Substitutions in a helical minibinder designed against an Hcp1 family effector

The starting design is a 63-residue minibinder whose two helices, joined by a short loop, lie against strands and loops of an Hcp1 family type VI secretion system effector from Burkholderiales. All structures and changes in binding described here are computed predictions, not experimental observations.

Target sequence: MSDHTVITMKMDGIPGDSLIAGATDHVDILSFAYSASIPIDGRGPGLSGSGATYVSPISLHKKQCKASAPAEKQFYEGKPIKTVEIHEYKADGEAQPKPFMKITLTNARIWQYQISPGGVEDFSMTFESVKREYFKQNTETSALEPAGNVTFDILTKKVS

Starting binder sequence: SEERREIIEFFQRYLDKLDSSEKRALANADSEEEREEDRRWFERMRSQYREKMQANLEAADAQ

Structure prediction before any mutation:
């Protein structure tokens, strides 16, 4: 049984070579990880509501592809990528897979890039804001429906 | 304590990555306007990661 989730990434200005229907110019991604937390301040009077929203950098694991050299160049140049989209897909019985989760990063920068034997690449991005969109399967139609979204803006600490 | 040391080391790695990324960005900026925008961007991000480190240290101390 396959243990892979289907994941693609679209980076503004850095096209990949994904063959997944509906993901033209995306980069195939093997895995990703990030987390968010809000530490609770148990110290100091007057610090109510002062806990920072913590959003770690996102880490990405991929095989070498058309995007590899431009992404590494972006890392060496330190330049921002205006928008990065990450889509994770679930099979729903349709001919074209539909994402059950989308992540959008705004004003991202690649700050770590590692190349390993066998065409394996790992890299990390830091970013100014992240939006997550969720979808759920309709139990009557099997179609995926929007299930809400959340946005964090790291500079303003706004949630919307 | 070991927990505090781990938190400090964890966030220091991120701050080091920001410093390295900033050096590259400033060296490759195409104009002084872009360079100033880069400086402000990195200062905002450093401030954010320092704030997060402090919050994690305070949470660890409260446990």
């Amino acid at each position: 049984m396959s243990d892979h989730t289907v994941i693609t990434m679209k980076m503004d200005g850095i096209p990949g070579d994904s063959l997944i229907a509906g993901a033209t110019d995306h980069v195939d991604i093997l895995s990703f990880a990030y987390s968010a937390s809000i530490p609770i301040d148990g110290r100091g009077p007057g610090l109510s509501g002062s806990g920072a929203t913590y959003v770690s950098p996102i880490s990405l694991h991929k095989k070498q592809c058309k995007a590899s050299a431009p992404a590494e160049k972006q890392f060496y140049e330190g330049k921002p990528i205006k928008t990065v989209e990450i889509h994770e897909y679930k099979a729903d019985g349709e001919a074209q897979p539909k994402p059950f989760m989308k992540i959008t990063l705004t004003n991202a920068r690649i700050w770590q890039y590692q190349i390993s034997p066998g065409g394996v690449e790992d890299f990390s991005m830091t970013f100014e804001s992240v939006k997550r969109e969720y979808f759920k399967q309709n139990t009557e139609t099997s179609a995926l429906e929007p299930a809400g979204n959340v946005t964090f803006d790291i500079l303003t600490k706004k949630v919307s | 304590s070991e927990e505090r040391r781990e938190i400090i080391e964890f966030f220091q790695r991120y701050l080091d990555k920001l410093d390295s990324s900033e050096k590259r960005a400033l060296a490759n900026a195409d104009s002084e306007e872009e360079r100033e925008e880069d400086r402000r961007w990195f200062e905002r991000m450093r401030s954010q990661y320092r704030e997060k480190m402090q919050a994690n240290l305070e949470a660890a101390d409260a446990q």

The binder's first helix runs past target Y54 and W111 to the segment from F75 to K79. Acidic residues in the loop and second helix pair with target K79 and R109, and that helix continues past target E128, I154 and K157 to P39. Each step makes substitutions in the running best, initially the starting design, and is compared with it.

Step 1 is F11→W, at a first-helix residue that packs against target Y54. Predicted affinity is about unchanged, and the variant is not kept. The tryptophan finds no steady partner, which suggests that the original contact contributes little.

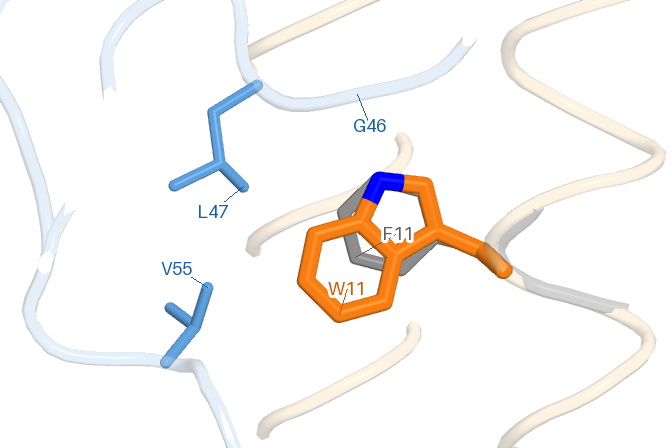
F11→W near target G46, L47 and V55, with the old binder laid onto the new pose, the old side chain gray, the new one orange and target residues blue. Each close-up shows one of several predicted models, with close polar atoms joined by dashes; a bond that most other predictions lack is treated as absent in the text.

Step 2, R24→V, replaces a first-helix arginine that hydrogen-bonds to the backbone of target F75 and rests against F75 and Y76. The variant underperforms badly in silico and cannot be placed reliably on the target. Valine lacks both the reach and the hydrogen-bond donors of arginine, so an anchor has probably been lost.

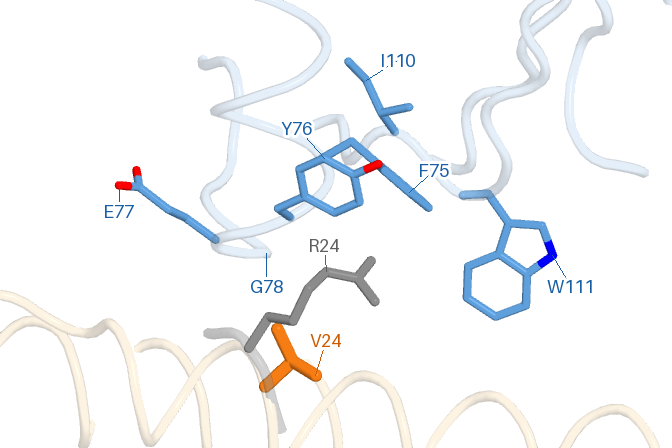
R24→V beside target F75, Y76 and E77.

Step 3, E51→L, changes a second-helix glutamate that forms a salt bridge with target K157. The modelled interaction is about as strong as before, and the starting design stays. Leucine only grazes K157, and binder R44 loses its salt bridge to target E128, while binder Y14 and M45 gain packing against target Y54 and L155. The ion pairs may be dispensable, or the new packing may offset them.

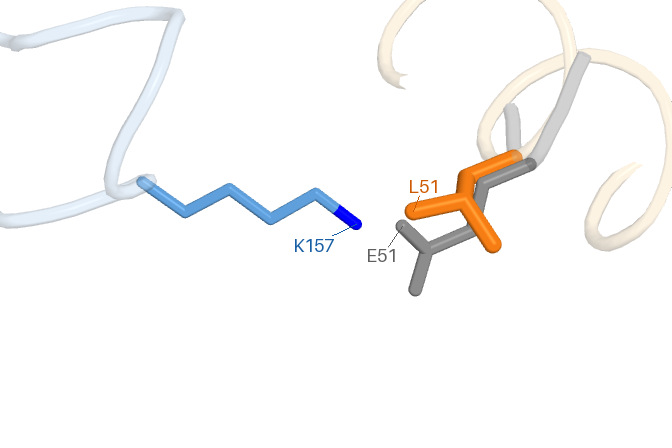
E51→L near target K157, with the old binder laid onto the new pose.

Step 4 combines A25→R + D61→N. Binder A25, in the first helix, sits against target G78, while binder D61, late in the second, has no lasting contact. Predicted affinity falls sharply, and no dependable pose emerges. Crowding at position 25 is the likelier cause, although the two substitutions are not separated.

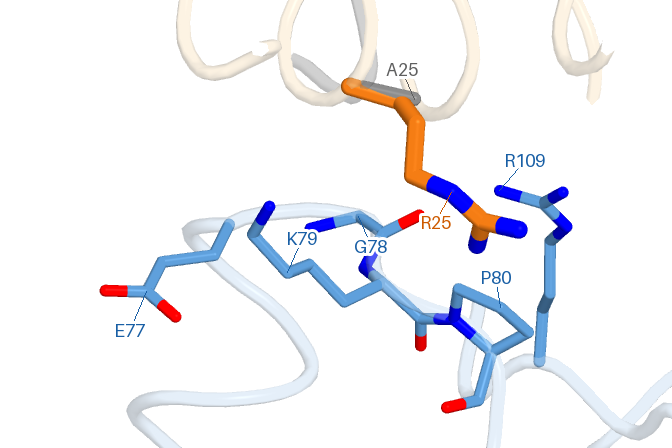
A25→R near target G78, K79 and R109, with the variant laid onto the earlier design's pose.

Step 5, K17→A, shortens a first-helix lysine that lies against target W111 and Q112. By the model, this variant is far less likely to bind, and its position on the target is uncertain. The lysine's long hydrocarbon stem probably covers the tryptophan ring in a way that a methyl group cannot.

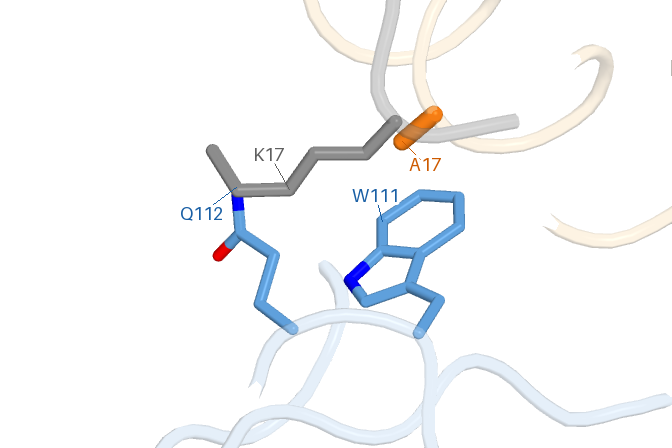
K17→A beside target W111 and Q112.

Step 6 makes A25→E alone, at the alanine facing target G78. The modelled interaction gets much weaker, with no well-defined complex. Since neither charge has helped here, size is the suspected problem: glycine has no side chain, so the helix can approach the target backbone closely and leave little spare room.

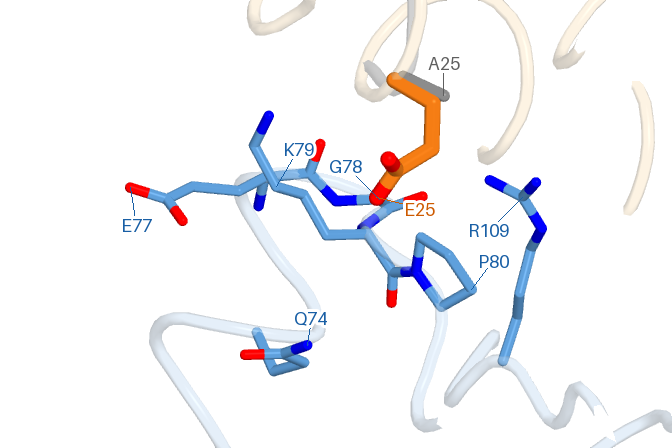
A25→E near target E77, G78 and K79, with the variant laid onto the earlier design's pose.

Step 7, F11→K + E51→G, alters the residues touching target Y54 and K157, respectively. The pair underperforms by a wide margin in silico and has no trustworthy placement. Both positions have tolerated a hydrophobic replacement, so the cause may be the added charge, glycine's tendency to loosen a helix, or both.

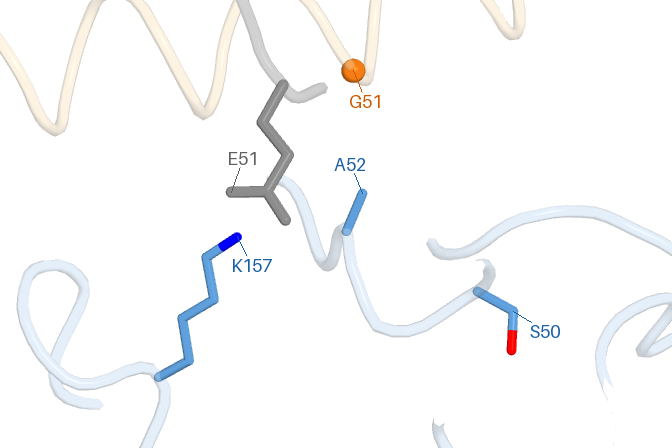
E51→G near target S50, A52 and K157.

Step 8 is K52→W, at a second-helix lysine that packs against target Y54. Predicted affinity rises, and the variant becomes the running best. The pose shifts, and the tryptophan contacts target T53, Y54, V55, F152 and I154. Binder M45 and Q48 gain packing, while binder R44 loses target E128 and binder Y49 leaves target W111. The broad ring probably buries more of this largely nonpolar patch than lysine can.

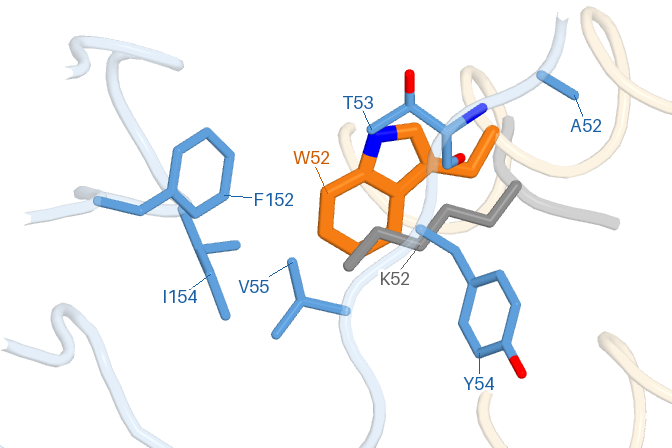
K52→W among target T53, Y54, V55, F152 and I154.

Step 9, R24→M + E34→D, changes the arginine bonded to the backbone of target F75 and a second-helix glutamate paired with target K79. The modelled interaction gets weaker, so the pair is dropped. Methionine merely brushes target Y76 and E77, and aspartate holds no steady contact. Hydrogen bonds from binder N28 and W41 to target K79 and E128 also disappear, although binder K17 gains one to the target W111 backbone. Methionine's lack of a donor and aspartate's shorter reach could each contribute.

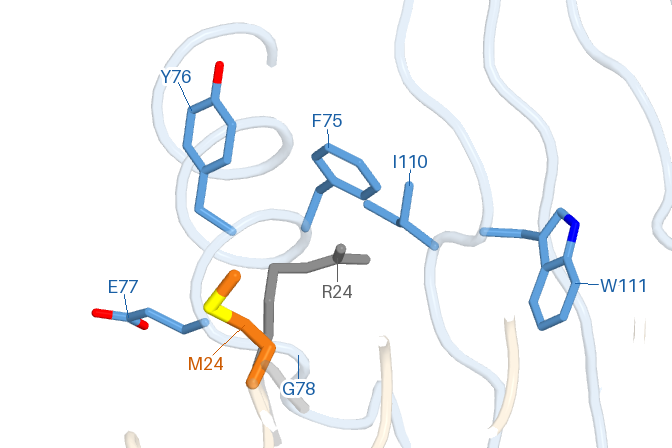
R24→M beside target F75, Y76 and E77.

Step 10, E34→N + D38→Y, replaces the second-helix acids that pair with target K79 and R109. The model finds binding much less likely and settles on no reliable arrangement. Neutralizing both partners of this basic patch is a plausible cause, and the bulk of tyrosine may add to it.

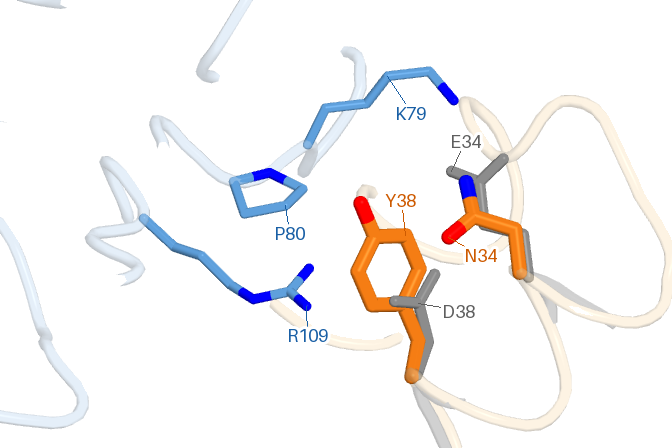
E34→N + D38→Y near target K79, P80 and R109, with the variant laid onto the earlier design's pose.

Step 11, N56→F, changes a second-helix asparagine that touches target A52. The variant outperforms the running best in silico and replaces it. Phenylalanine packs against target I38, P39 and Y54, while binder W52 gives up target V55 and F152, and binder Q48 leaves target K157. The ring apparently suits these nonpolar loop residues better than a small amide, enough to outweigh the losses.

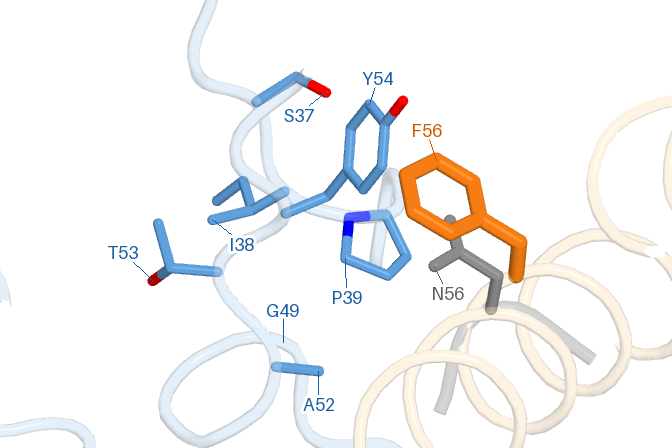
N56→F among target I38, P39, A52 and Y54.

Step 12 makes F10→H + Y14→N in the first helix, where F10 rests on target Y54 and Y14 on target P57 and W111. The modelled interaction gets stronger, and both substitutions are carried forward. Histidine keeps the packing on Y54 and adds a hydrogen bond to it, while asparagine touches only W111. Binder Q63 also gains a hydrogen bond to the backbone of target I40. A ring that can both pack and bond may suit the tyrosine, but neither substitution can be credited alone.

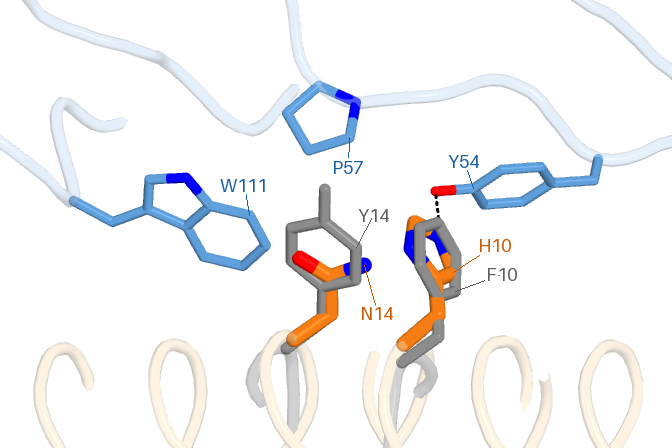
F10→H + Y14→N beside target Y54, P57 and W111.

Step 13, A25→Q, puts a neutral amide in place of the alanine against target G78. Predicted affinity falls, and alanine is retained. The glutamine still touches G78, forms a backbone-to-backbone hydrogen bond with target E77 and bonds to target R109, but binder D38 loses its salt bridge to that arginine. The longer side chain seems to win its contacts at the expense of a more useful one.

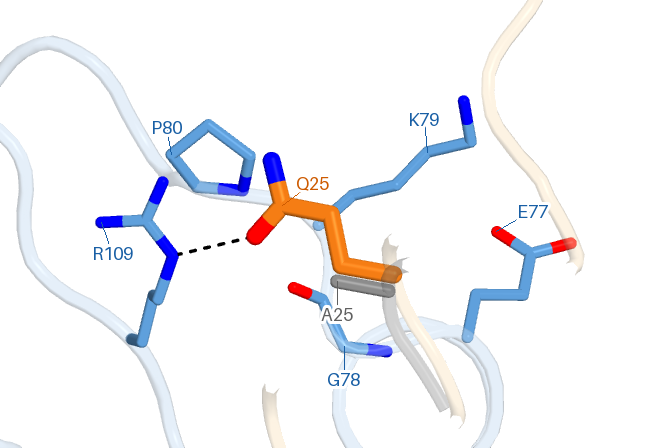
Binder A25→Q beside target E77, G78 and R109.

Step 14 combines A25→R + A59→P. The first alanine meets target G78, and the second, near the end of the second helix, meets target P39 and D41. This design is less likely to bind, by the model, and is set aside. Arginine packs along target G78, K79 and P80 but brings its positive charge near target R109, and binder N28, D30 and E34 all lose their links to K79. Proline scarcely reaches P39 and may distort the helix, so either substitution could be costly.

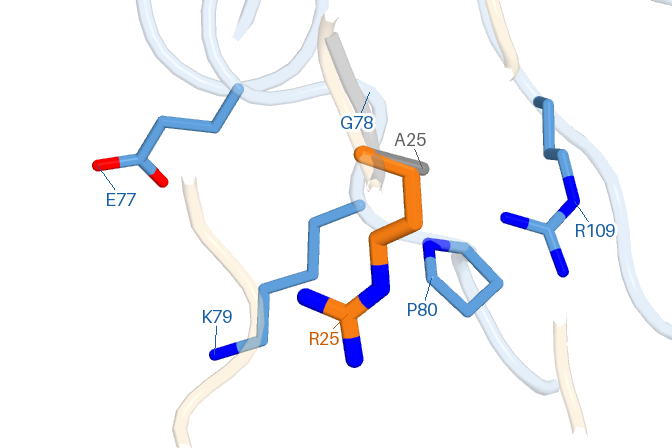
A25→R beside target G78, K79, P80 and R109.

Step 15, F42→M, changes a second-helix ring that packs against target R109. The variant performs about equally in silico, leaving the running best in place. Methionine keeps the contact, and binder W41 adds packing against target L155. An aromatic ring appears unnecessary here.

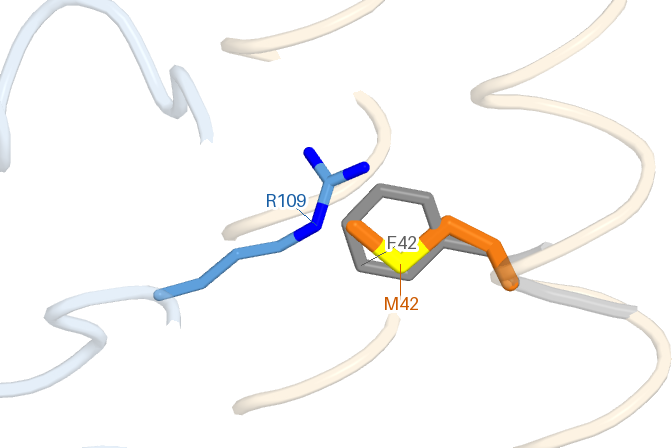
F42→M against target R109.

Step 16, L18→M + A25→L, alters first-helix residues touching target W111 and G78, respectively. A large fall in predicted affinity follows, and the pair is rejected. Methionine stays on W111, while leucine presses against G78 and K79. Binder N28 and E34 lose their bonds to target K79 and binder Q48 leaves target I154, although binder W41 and Y49 gain packing. Bulk at position 25 is again the suspect, though methionine's share is unknown.

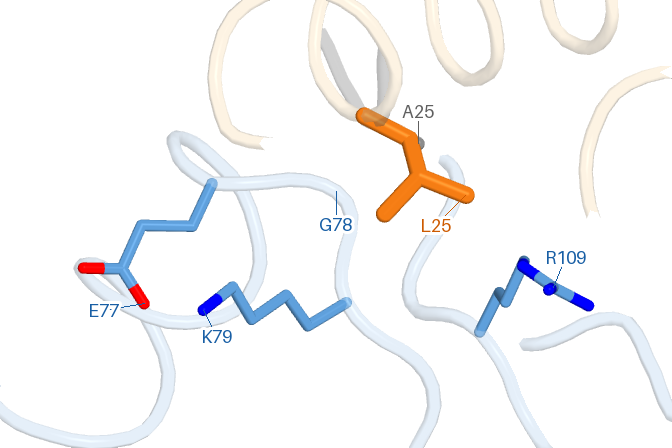
A25→L, made with L18→M, beside target G78 and K79.

Step 17, A25→L + E34→D, changes the alanine on target G78 and the glutamate paired with target K79. The modelled interaction weakens greatly, and the running best stands. Leucine again contacts G78 and K79, aspartate has no stable partner, and binder N28 and Q48 lose target K79 and I154. Crowding and shortened reach probably both disturb the network around K79.

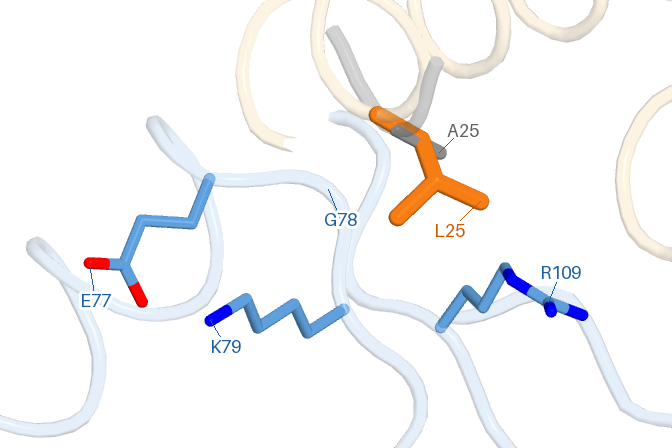
A25→L, made with E34→D, beside target G78 and K79.

Step 18 is W52→M + F56→I. In the running best, the tryptophan packs against target A52, T53, Y54 and I154 and hydrogen-bonds to the T53 backbone, while the phenylalanine covers target I38, P39 and Y54. The variant underperforms in silico and is discarded. Methionine keeps only Y54, and isoleucine keeps P39 and Y54. Binder H10 loses its packing on target Y54 and binder Q63 its bond to target I40, despite gains at binder Q48 and Y49. Smaller aliphatic side chains apparently cover this surface less well than the rings.

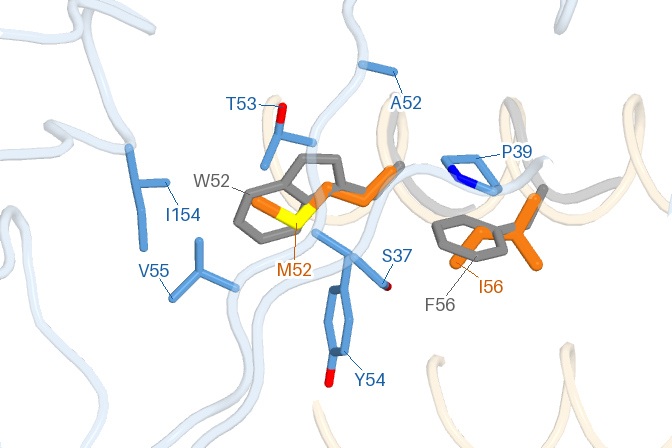
W52→M + F56→I near target P39, T53, Y54 and I154.

Step 19, F42→L, replaces the phenylalanine lying against target R109. Predicted affinity holds roughly level, and phenylalanine is kept. Leucine preserves the contact, binder W41 gains packing against target N107, E128 and L155, and binder Q48 leaves target I154. As with methionine, a medium-sized hydrophobic side chain seems sufficient.

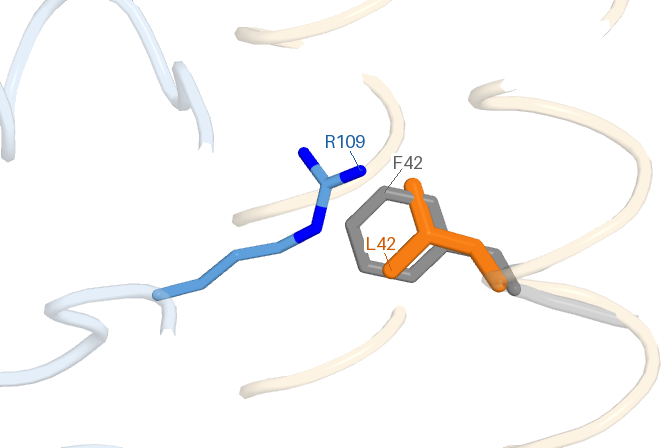
F42→L against target R109.

The best design overall is the one from step 12, carrying F10→H + Y14→N + K52→W + N56→F. It far outperforms the starting design in silico, and its interface is predicted with confidence.

Final binder sequence: SEERREIIEHFQRNLDKLDSSEKRALANADSEEEREEDRRWFERMRSQYREWMQAFLEAADAQ

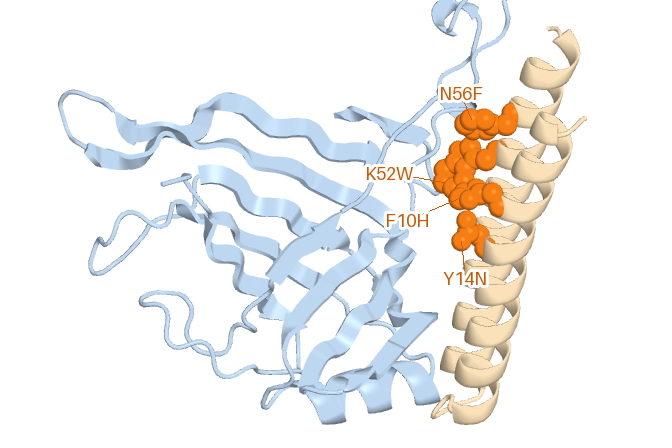
The final complex, with the target pale blue, the binder pale orange and side chains that differ from the start as orange spheres.

Against this target, the predictions favor large aromatic side chains at binder positions 52 and 56, covering target Y54 and its neighbors I38, P39, T53 and I154. They also favor histidine at 10, bonding to the same tyrosine, together with asparagine at 14. Elsewhere they favor keeping the long binder K17 against target W111, binder R24 bonded to the target F75 backbone, and the acids at 34 and 38 paired with target K79 and R109, although those acids were changed only in combinations. Binder position 42 accepts phenylalanine, methionine or leucine, and tryptophan at 11 or leucine at 51 makes little predicted difference. The changes to avoid are shortening the side chain at 17 or 24, weakening the acidic contacts, and enlarging the alanine at 25 opposite target G78, where every variant tried, whether charged, polar or hydrophobic, has lower predicted affinity.